# Refining a nanobody against peptidase Vpr

The target is peptidase Vpr from Bacillaceae, possibly a single domain of it: MSTIYIDPAINMKTDQMITIIIHFKTQPAHAAVAIAKSCGNPLSLEEAKQEVEASHLRFQNDIQKLLGDVGVAFKINHTYKTVFNGVSLSLPGNVITELIKSSEIAAIYANKEYKLDLPFVQF

The starting binder is a 117-residue nanobody: QVQLVESGGGLVQPGGSLRLSCAASRSISSLFYVGWYRQAPGKERESVASHIGRSTITYADSVKGRFTISRDNAKNTVYLQMNSLKPEDTAVYYCTTLSPSSEDDSWGQGTQVTVSS

This is the structural model for those sequences.
Amino acid sequence: MSTIYIDPAINMKTDQMITIIIHFKTQPAHAAVAIAKSCGNPLSLEEAKQEVEASHLRFQNDIQKLLGDVGVAFKINHTYKTVFNGVSLSLPGNVITELIKSSEIAAIYANKEYKLDLPFVQF
Amino acid sequence: QVQLVESGGGLVQPGGSLRLSCAASRSISSLFYVGWYRQAPGKERESVASHIGRSTITYADSVKGRFTISRDNAKNTVYLQMNSLKPEDTAVYYCTTLSPSSEDDSWGQGTQVTVSS
Repeated sequence: MSTIYIDPAINMKTDQMITIIIHFKTQPAHAAVAIAKSCGNPLSLEEAKQEVEASHLRFQNDIQKLLGDVGVAFKINHTYKTVFNGVSLSLPGNVITELIKSSEIAAIYANKEYKLDLPFVQF
Repeated sequence: QVQLVESGGGLVQPGGSLRLSCAASRSISSLFYVGWYRQAPGKERESVASHIGRSTITYADSVKGRFTISRDNAKNTVYLQMNSLKPEDTAVYYCTTLSPSSEDDSWGQGTQVTVSS
């Protein structure tokens, strides 16, 4: 069983709906091509894009089994397939631990705005 | 949509160093993904480095140990420090970002890096 990273800022105790960012193990297409080339097992860009699409189907199947089939509410808000491979997902915080059973998830990040002050104008 | 402007490219000898900067027109603290790609003439563009969330950083194997991505949220700037440069690092380097609320990534115009003796 792989260890996945879960952002410690995520409240995994709440029964309220929260939004998280799921980072898939399957690499985005351009990264996958670069990795395959460096490993001596060339991969075409089109094959890598097909693997990205397949990863979303596997994730959808995983989430249906882990959450949907047992009546847990969830919503996939956004799908990212280009420079980042993953989804934005809303679900109760206290069921996030069930996601460690998915074979597709590499990491889970908090979906919060990291606002910084704009560069300070000197007086 | 975030506008991105890269700078810091140029001509450098093998073994040299450059620091690329990517200035963003809006706060980068809301951008869970920032990254660098490159494209050499006649080649497909490739991922070089990425910074995801607070602390997840990845590099292409060809640049590990030589390149370092960083971000300065106070200055709205993403950096790529490139050390021990090689001729095969010659390419146009692009900064890219992705926000949680958008499925569309944003790209800069690119900056040329040429490594030649």

The site centres on a hydrophobic patch of target residues I21, Y80, V83 and F84, which the binder covers with F32, Y33 and L98. Around it, target H78, T79, T82, Y109 and E113 offer polar groups. Numbering runs sequentially along each chain rather than by an antibody scheme.

All structures and binding effects here are computed, not measured. Each trial modifies the running best, initially the starting design, and only improvements are carried forward.

## Trial 1

Against the target, S27->N in CDR1 makes for essentially unchanged predicted binding. Serine only grazes target L116, and asparagine finds no steady partner, suggesting that this position contributes little. The pose shifts, and the replacement is dropped.

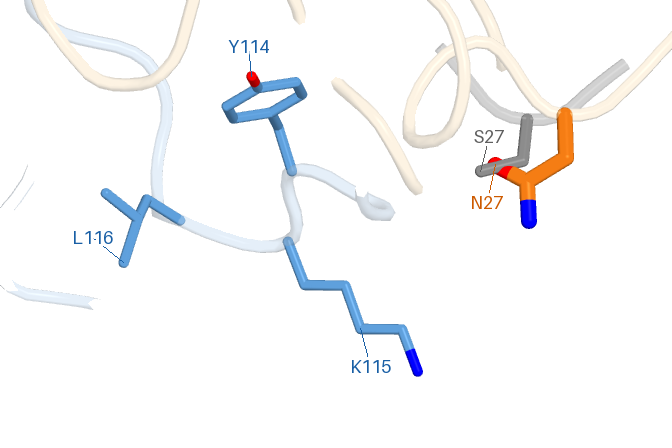
S27->N near target Y114, K115 and L116, with the old side chain gray, the new one orange and target residues blue. Dashes in these pictures mark polar contacts in a single prediction; the text follows the consensus of the predictions, so the two can differ.

## Trial 2

With Y33->F in CDR1 and S55->D in CDR2, the binder is predicted to roughly match the running best. Although the pose shifts, phenylalanine covers target V83 and F84 as tyrosine does, so the hydroxyl seems dispensable. Position 55 goes from no steady contact to brushing target Y5.

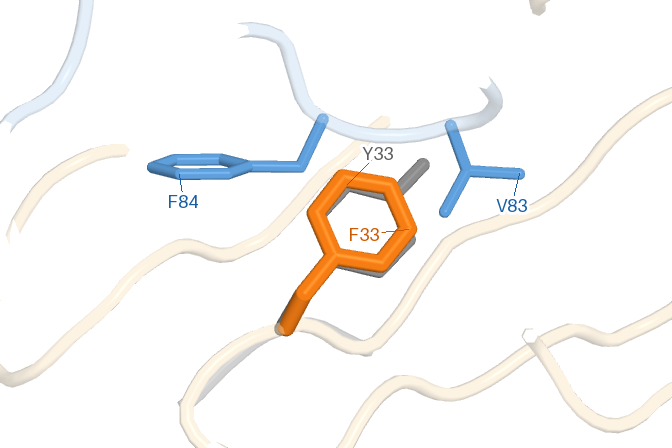
Y33->F beside target V83 and F84.

## Trial 3

For G53->R in CDR2, predicted affinity is improved. Glycine has no steady contact, whereas arginine lies against target Y109 and E113, hydrogen-bonds to the backbone of A110 and N111, and forms a salt bridge with E113. Its reach and charge probably outweigh the loss of binder D61's contacts with target S38 as the pose shifts. R53 is kept.

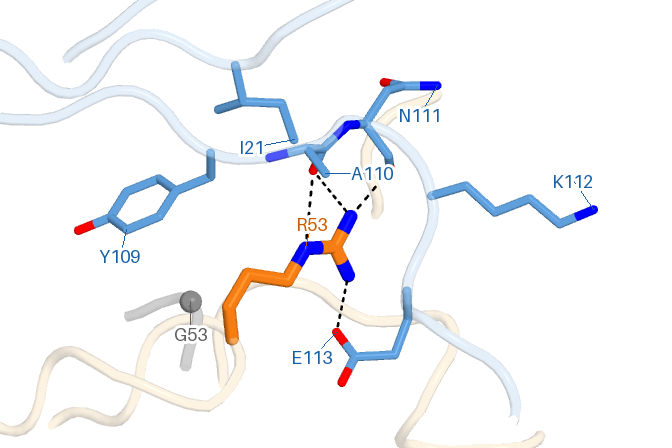
G53->R among target Y109, A110, N111 and E113.

## Trial 4

Judged against the running best, the variant with I52->L, P100->N and D105->E has a looser predicted hold. L52 adds target H23 to its contacts, and E105 preserves those with target T82 and V83. In CDR3, N100 reaches target N111 but gives up proline's packing against I21 and backbone hydrogen bond to Y80. That exchange may be the cost, though it is not tested alone.

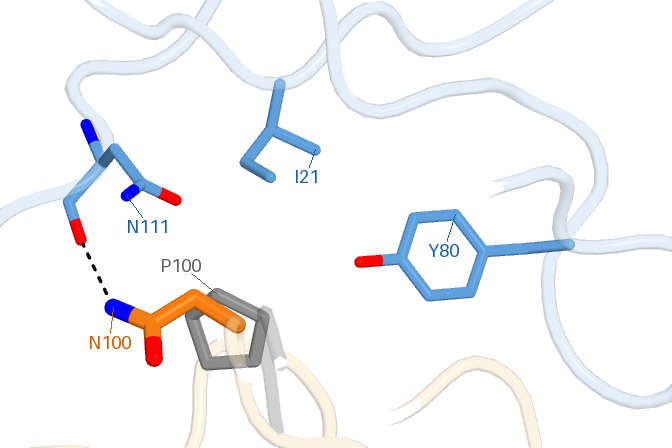
P100->N with target I21, Y80 and N111.

## Trial 5

What F32->I, I52->Y and R53->W do to modelled binding is reduce it. I32 keeps the same partners, while Y52 trades target Y109 for H23. Tryptophan rests against target Y109 and K112 but lacks arginine's hydrogen bonds and salt bridge, a plausible source of the decline.

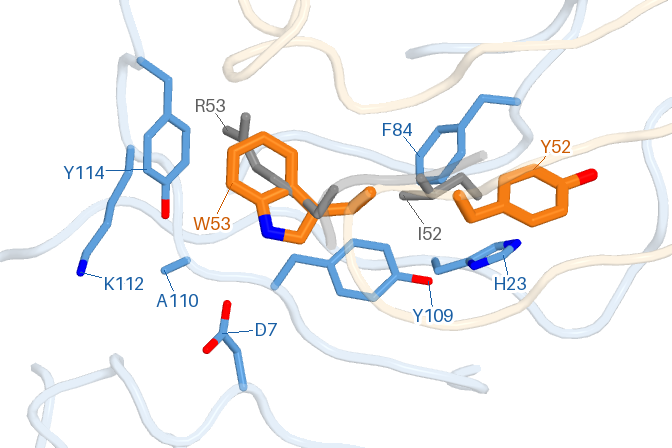
R53->W and I52->Y near target H23, F84, Y109 and K112.

## Trial 6

S29->F in CDR1 is expected to weaken binding greatly. Serine lightly touches target E113, and with phenylalanine the binder cannot be placed reliably, so there are no trustworthy new contacts to explain the loss.

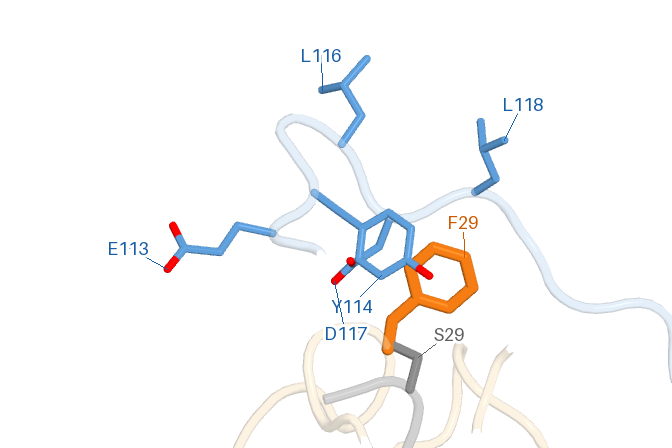
S29->F near target E113, Y114 and L116.

## Trial 7

Pairing S29->F with F32->I makes for a better predicted binder, and both are kept. F29 now spreads along target E113, Y114 and K115, while I32 retains phenylalanine's partners, target I21, Y80 and F84. Only I32 separates this variant from the previous one. Perhaps the smaller side chain lets CDR1 seat the new ring, although the contacts do not show how.

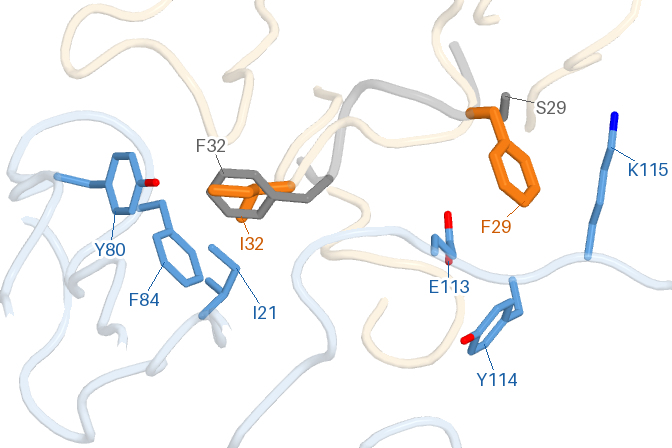
F32->I and S29->F with target I21, Y80, F84 and E113 to K115.

## Trial 8

With S102->R in CDR3, the modelled binder appears to match the running best. Both side chains merely skim target Y80, so the added charge seems to find no use.

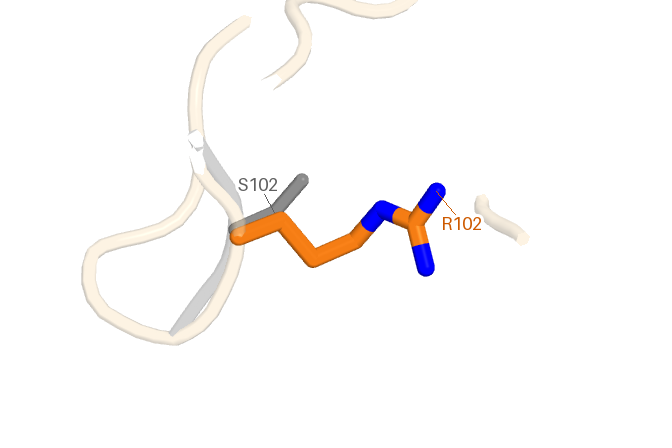
S102->R, with no target residue near enough to draw.

## Trial 9

For L98->R with S102->N, predicted affinity is severely compromised, and no dependable pose emerges. S102 is peripheral, but L98 sits against target Y80, V83 and F84. Forcing a charge into that hydrophobic patch is the likelier cause.

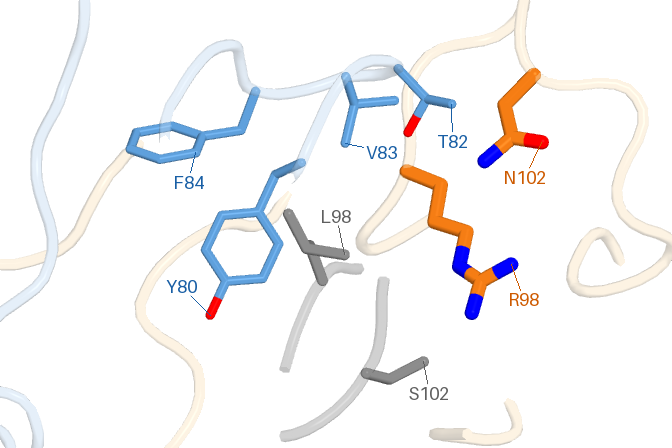
L98->R and S102->N laid onto the earlier design's pose, near target Y80, V83 and F84.

## Trial 10

Judged against the running best, the variant with S30->G and S101->D has a firmer predicted hold, and both are kept. Where serine only brushes target E113, glycine hydrogen-bonds to it through its own backbone, perhaps helped by added flexibility. Position 101 still just grazes target H78, but neither replacement is tested separately.

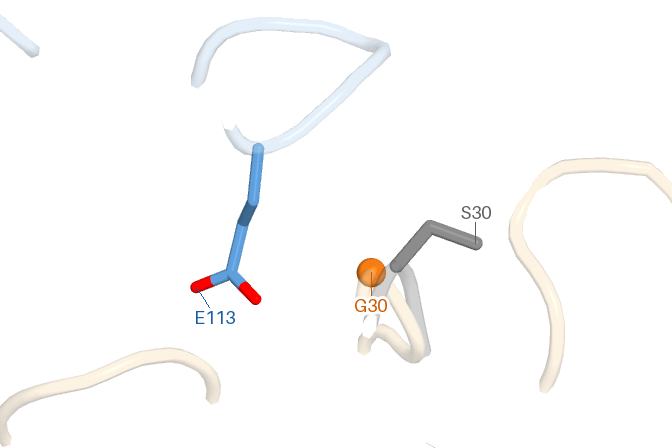
S30->G beside target E113.

## Trial 11

What G30->N, L98->Q and E103->D do to computed binding is improve it, so all three carry forward. N30 hydrogen-bonds to the backbone of target E113. Q98, polar but uncharged, stays against target Y80 and F84 while releasing V83, which binder T96 and W107 now contact. The shorter D103 loses packing against target T79, keeps the bond to its backbone and adds one to H78. The gain cannot be assigned to any one change.

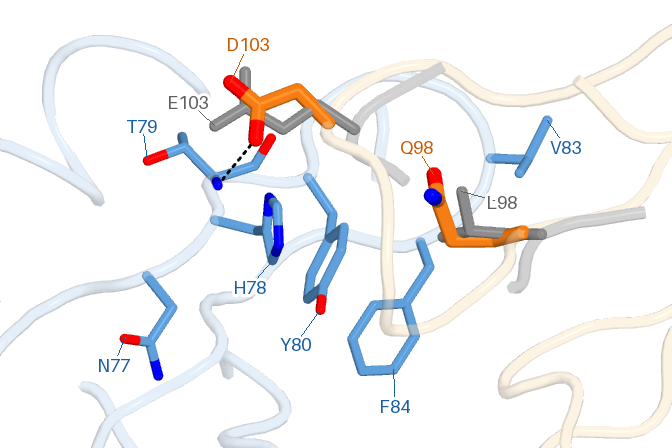
E103->D and L98->Q with target H78, T79, Y80 and F84.

## Trial 12

Y33->W with Q98->H is expected to weaken binding sharply. W33 touches target F84 as well as V83, while H98 loses F84 and keeps only Y80. The pose shifts, possibly because two bulkier rings crowd the same patch.

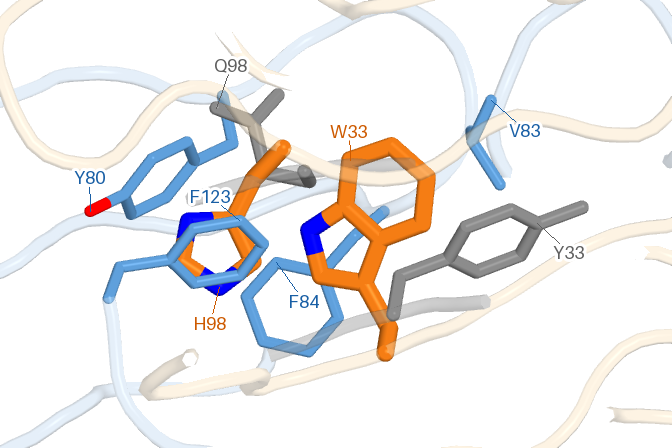
Q98->H and Y33->W near target Y80, V83 and F84.

## Trial 13

Combining F29->Y, I52->A and S99->T makes for a worse predicted binder. Y29 keeps target K115 but loses E113 and Y114, and A52 keeps target F84 but loses H23 and Y109. Position 99 remains marginal. New contacts appear elsewhere as the pose shifts, but apparently do not repay the lost packing.

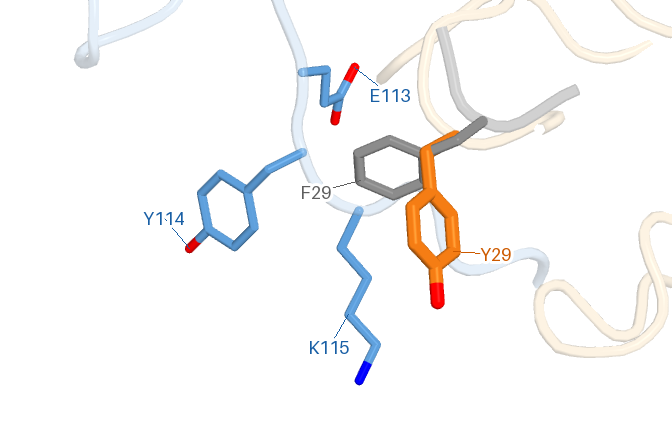
F29->Y beside target E113, Y114 and K115.

## Trial 14

With R54->K in CDR2, the binder is predicted to perform much like the running best. Arginine forms a salt bridge with target E113 and a hydrogen bond to the Y114 backbone, whereas lysine simply rests against E113. Binder R53, whose own bridge to E113 has lapsed by this stage, regains it and may compensate.

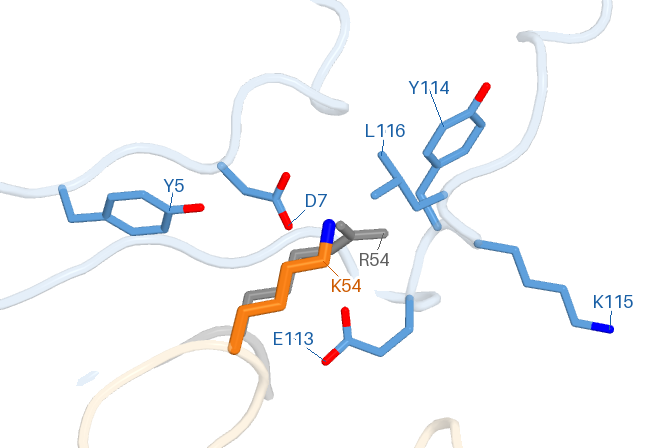
R54->K near target E113 and Y114.

## Trial 15

For S102->E, predicted affinity is essentially unaltered. Glutamate, like serine, hardly reaches target H78 and Y80, suggesting a position indifferent to either charge.

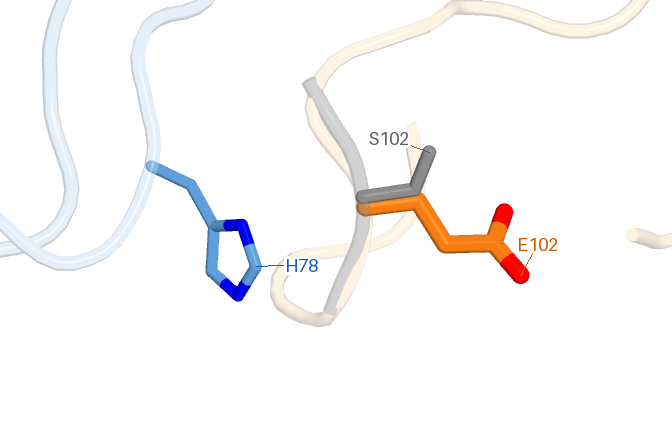
S102->E near target H78.

## Trial 16

With D101->G and S102->E, the modelled hold is neither clearly firmer nor looser. Glycine preserves the backbone hydrogen bond to target H78, which needs no side chain, and E102 stays peripheral. Binder N30 gains contacts with target N111 and K112 without evident benefit.

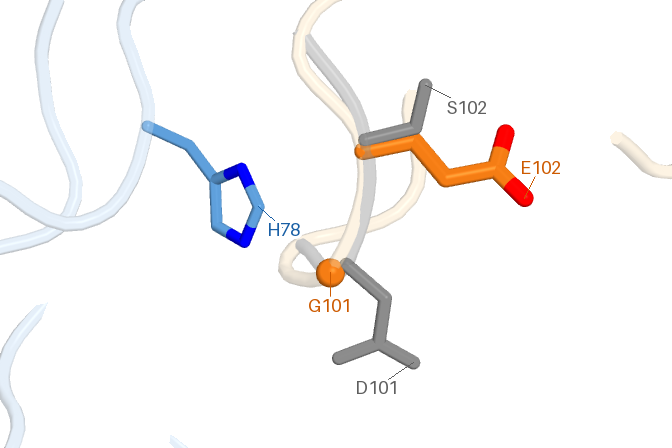
D101->G and S102->E near target H78.

## Trial 17

The predicted effect of I52->L, R53->L and T96->A is to reduce binding. L52 retains target F84 but loses H23 and Y109. L53 still meets target Y109, but its side chain cannot hydrogen-bond to A110 or N111, and A96 nearly lets go of target V83. Any of these losses could contribute.

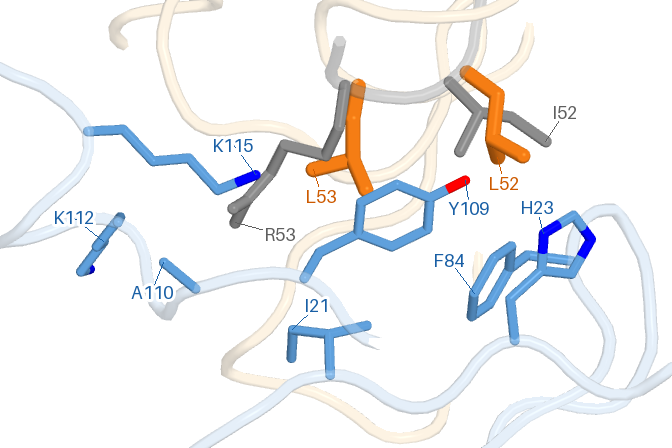
R53->L and I52->L among target H23, F84, Y109 and A110.

## What the target wants

The overall best comes from trial 11 and is predicted to bind far better than the start, with a confidently modelled interface. It carries S29->F, S30->N, F32->I, G53->R, L98->Q, S101->D and E103->D.

Its sequence is: QVQLVESGGGLVQPGGSLRLSCAASRSIFNLIYVGWYRQAPGKERESVASHIRRSTITYADSVKGRFTISRDNAKNTVYLQMNSLKPEDTAVYYCTTQSPDSDDDSWGQGTQVTVSS

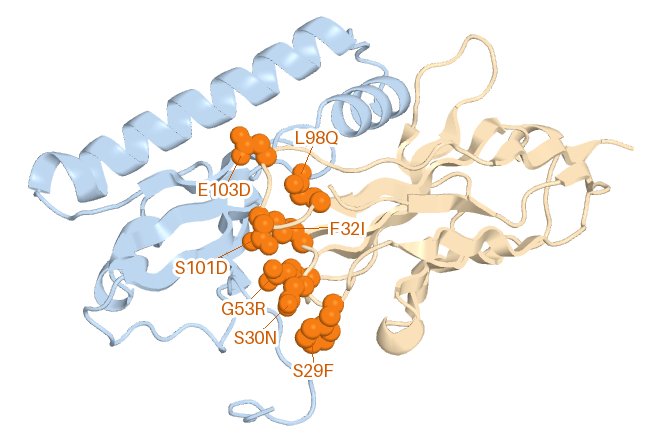
The final complex, with the target pale blue, the binder pale orange and side chains that differ from the start as orange spheres.

The predictions favor covering the target's hydrophobic patch with uncharged side chains: isoleucine at binder positions 32 and 52, tyrosine or phenylalanine at 33, and glutamine or leucine at 98. Phenylalanine at 29 suits target E113 to K115, but is favored only alongside I32.

Around that core, they favor polar partners. Binder R53, the only replacement that helps on its own, bonds to the backbone of target A110 and N111. Binder N30 and R54 engage target E113, while binder D103 and D105 hold target H78, T79 and T82. The side chains at binder positions 27, 101 and 102 appear to matter little.

The predictions disfavor variants that put arginine at 98, pair tryptophan at 33 with histidine at 98, make 53 hydrophobic, or replace I52 or P100, though each of these warnings comes from replacements made in combination.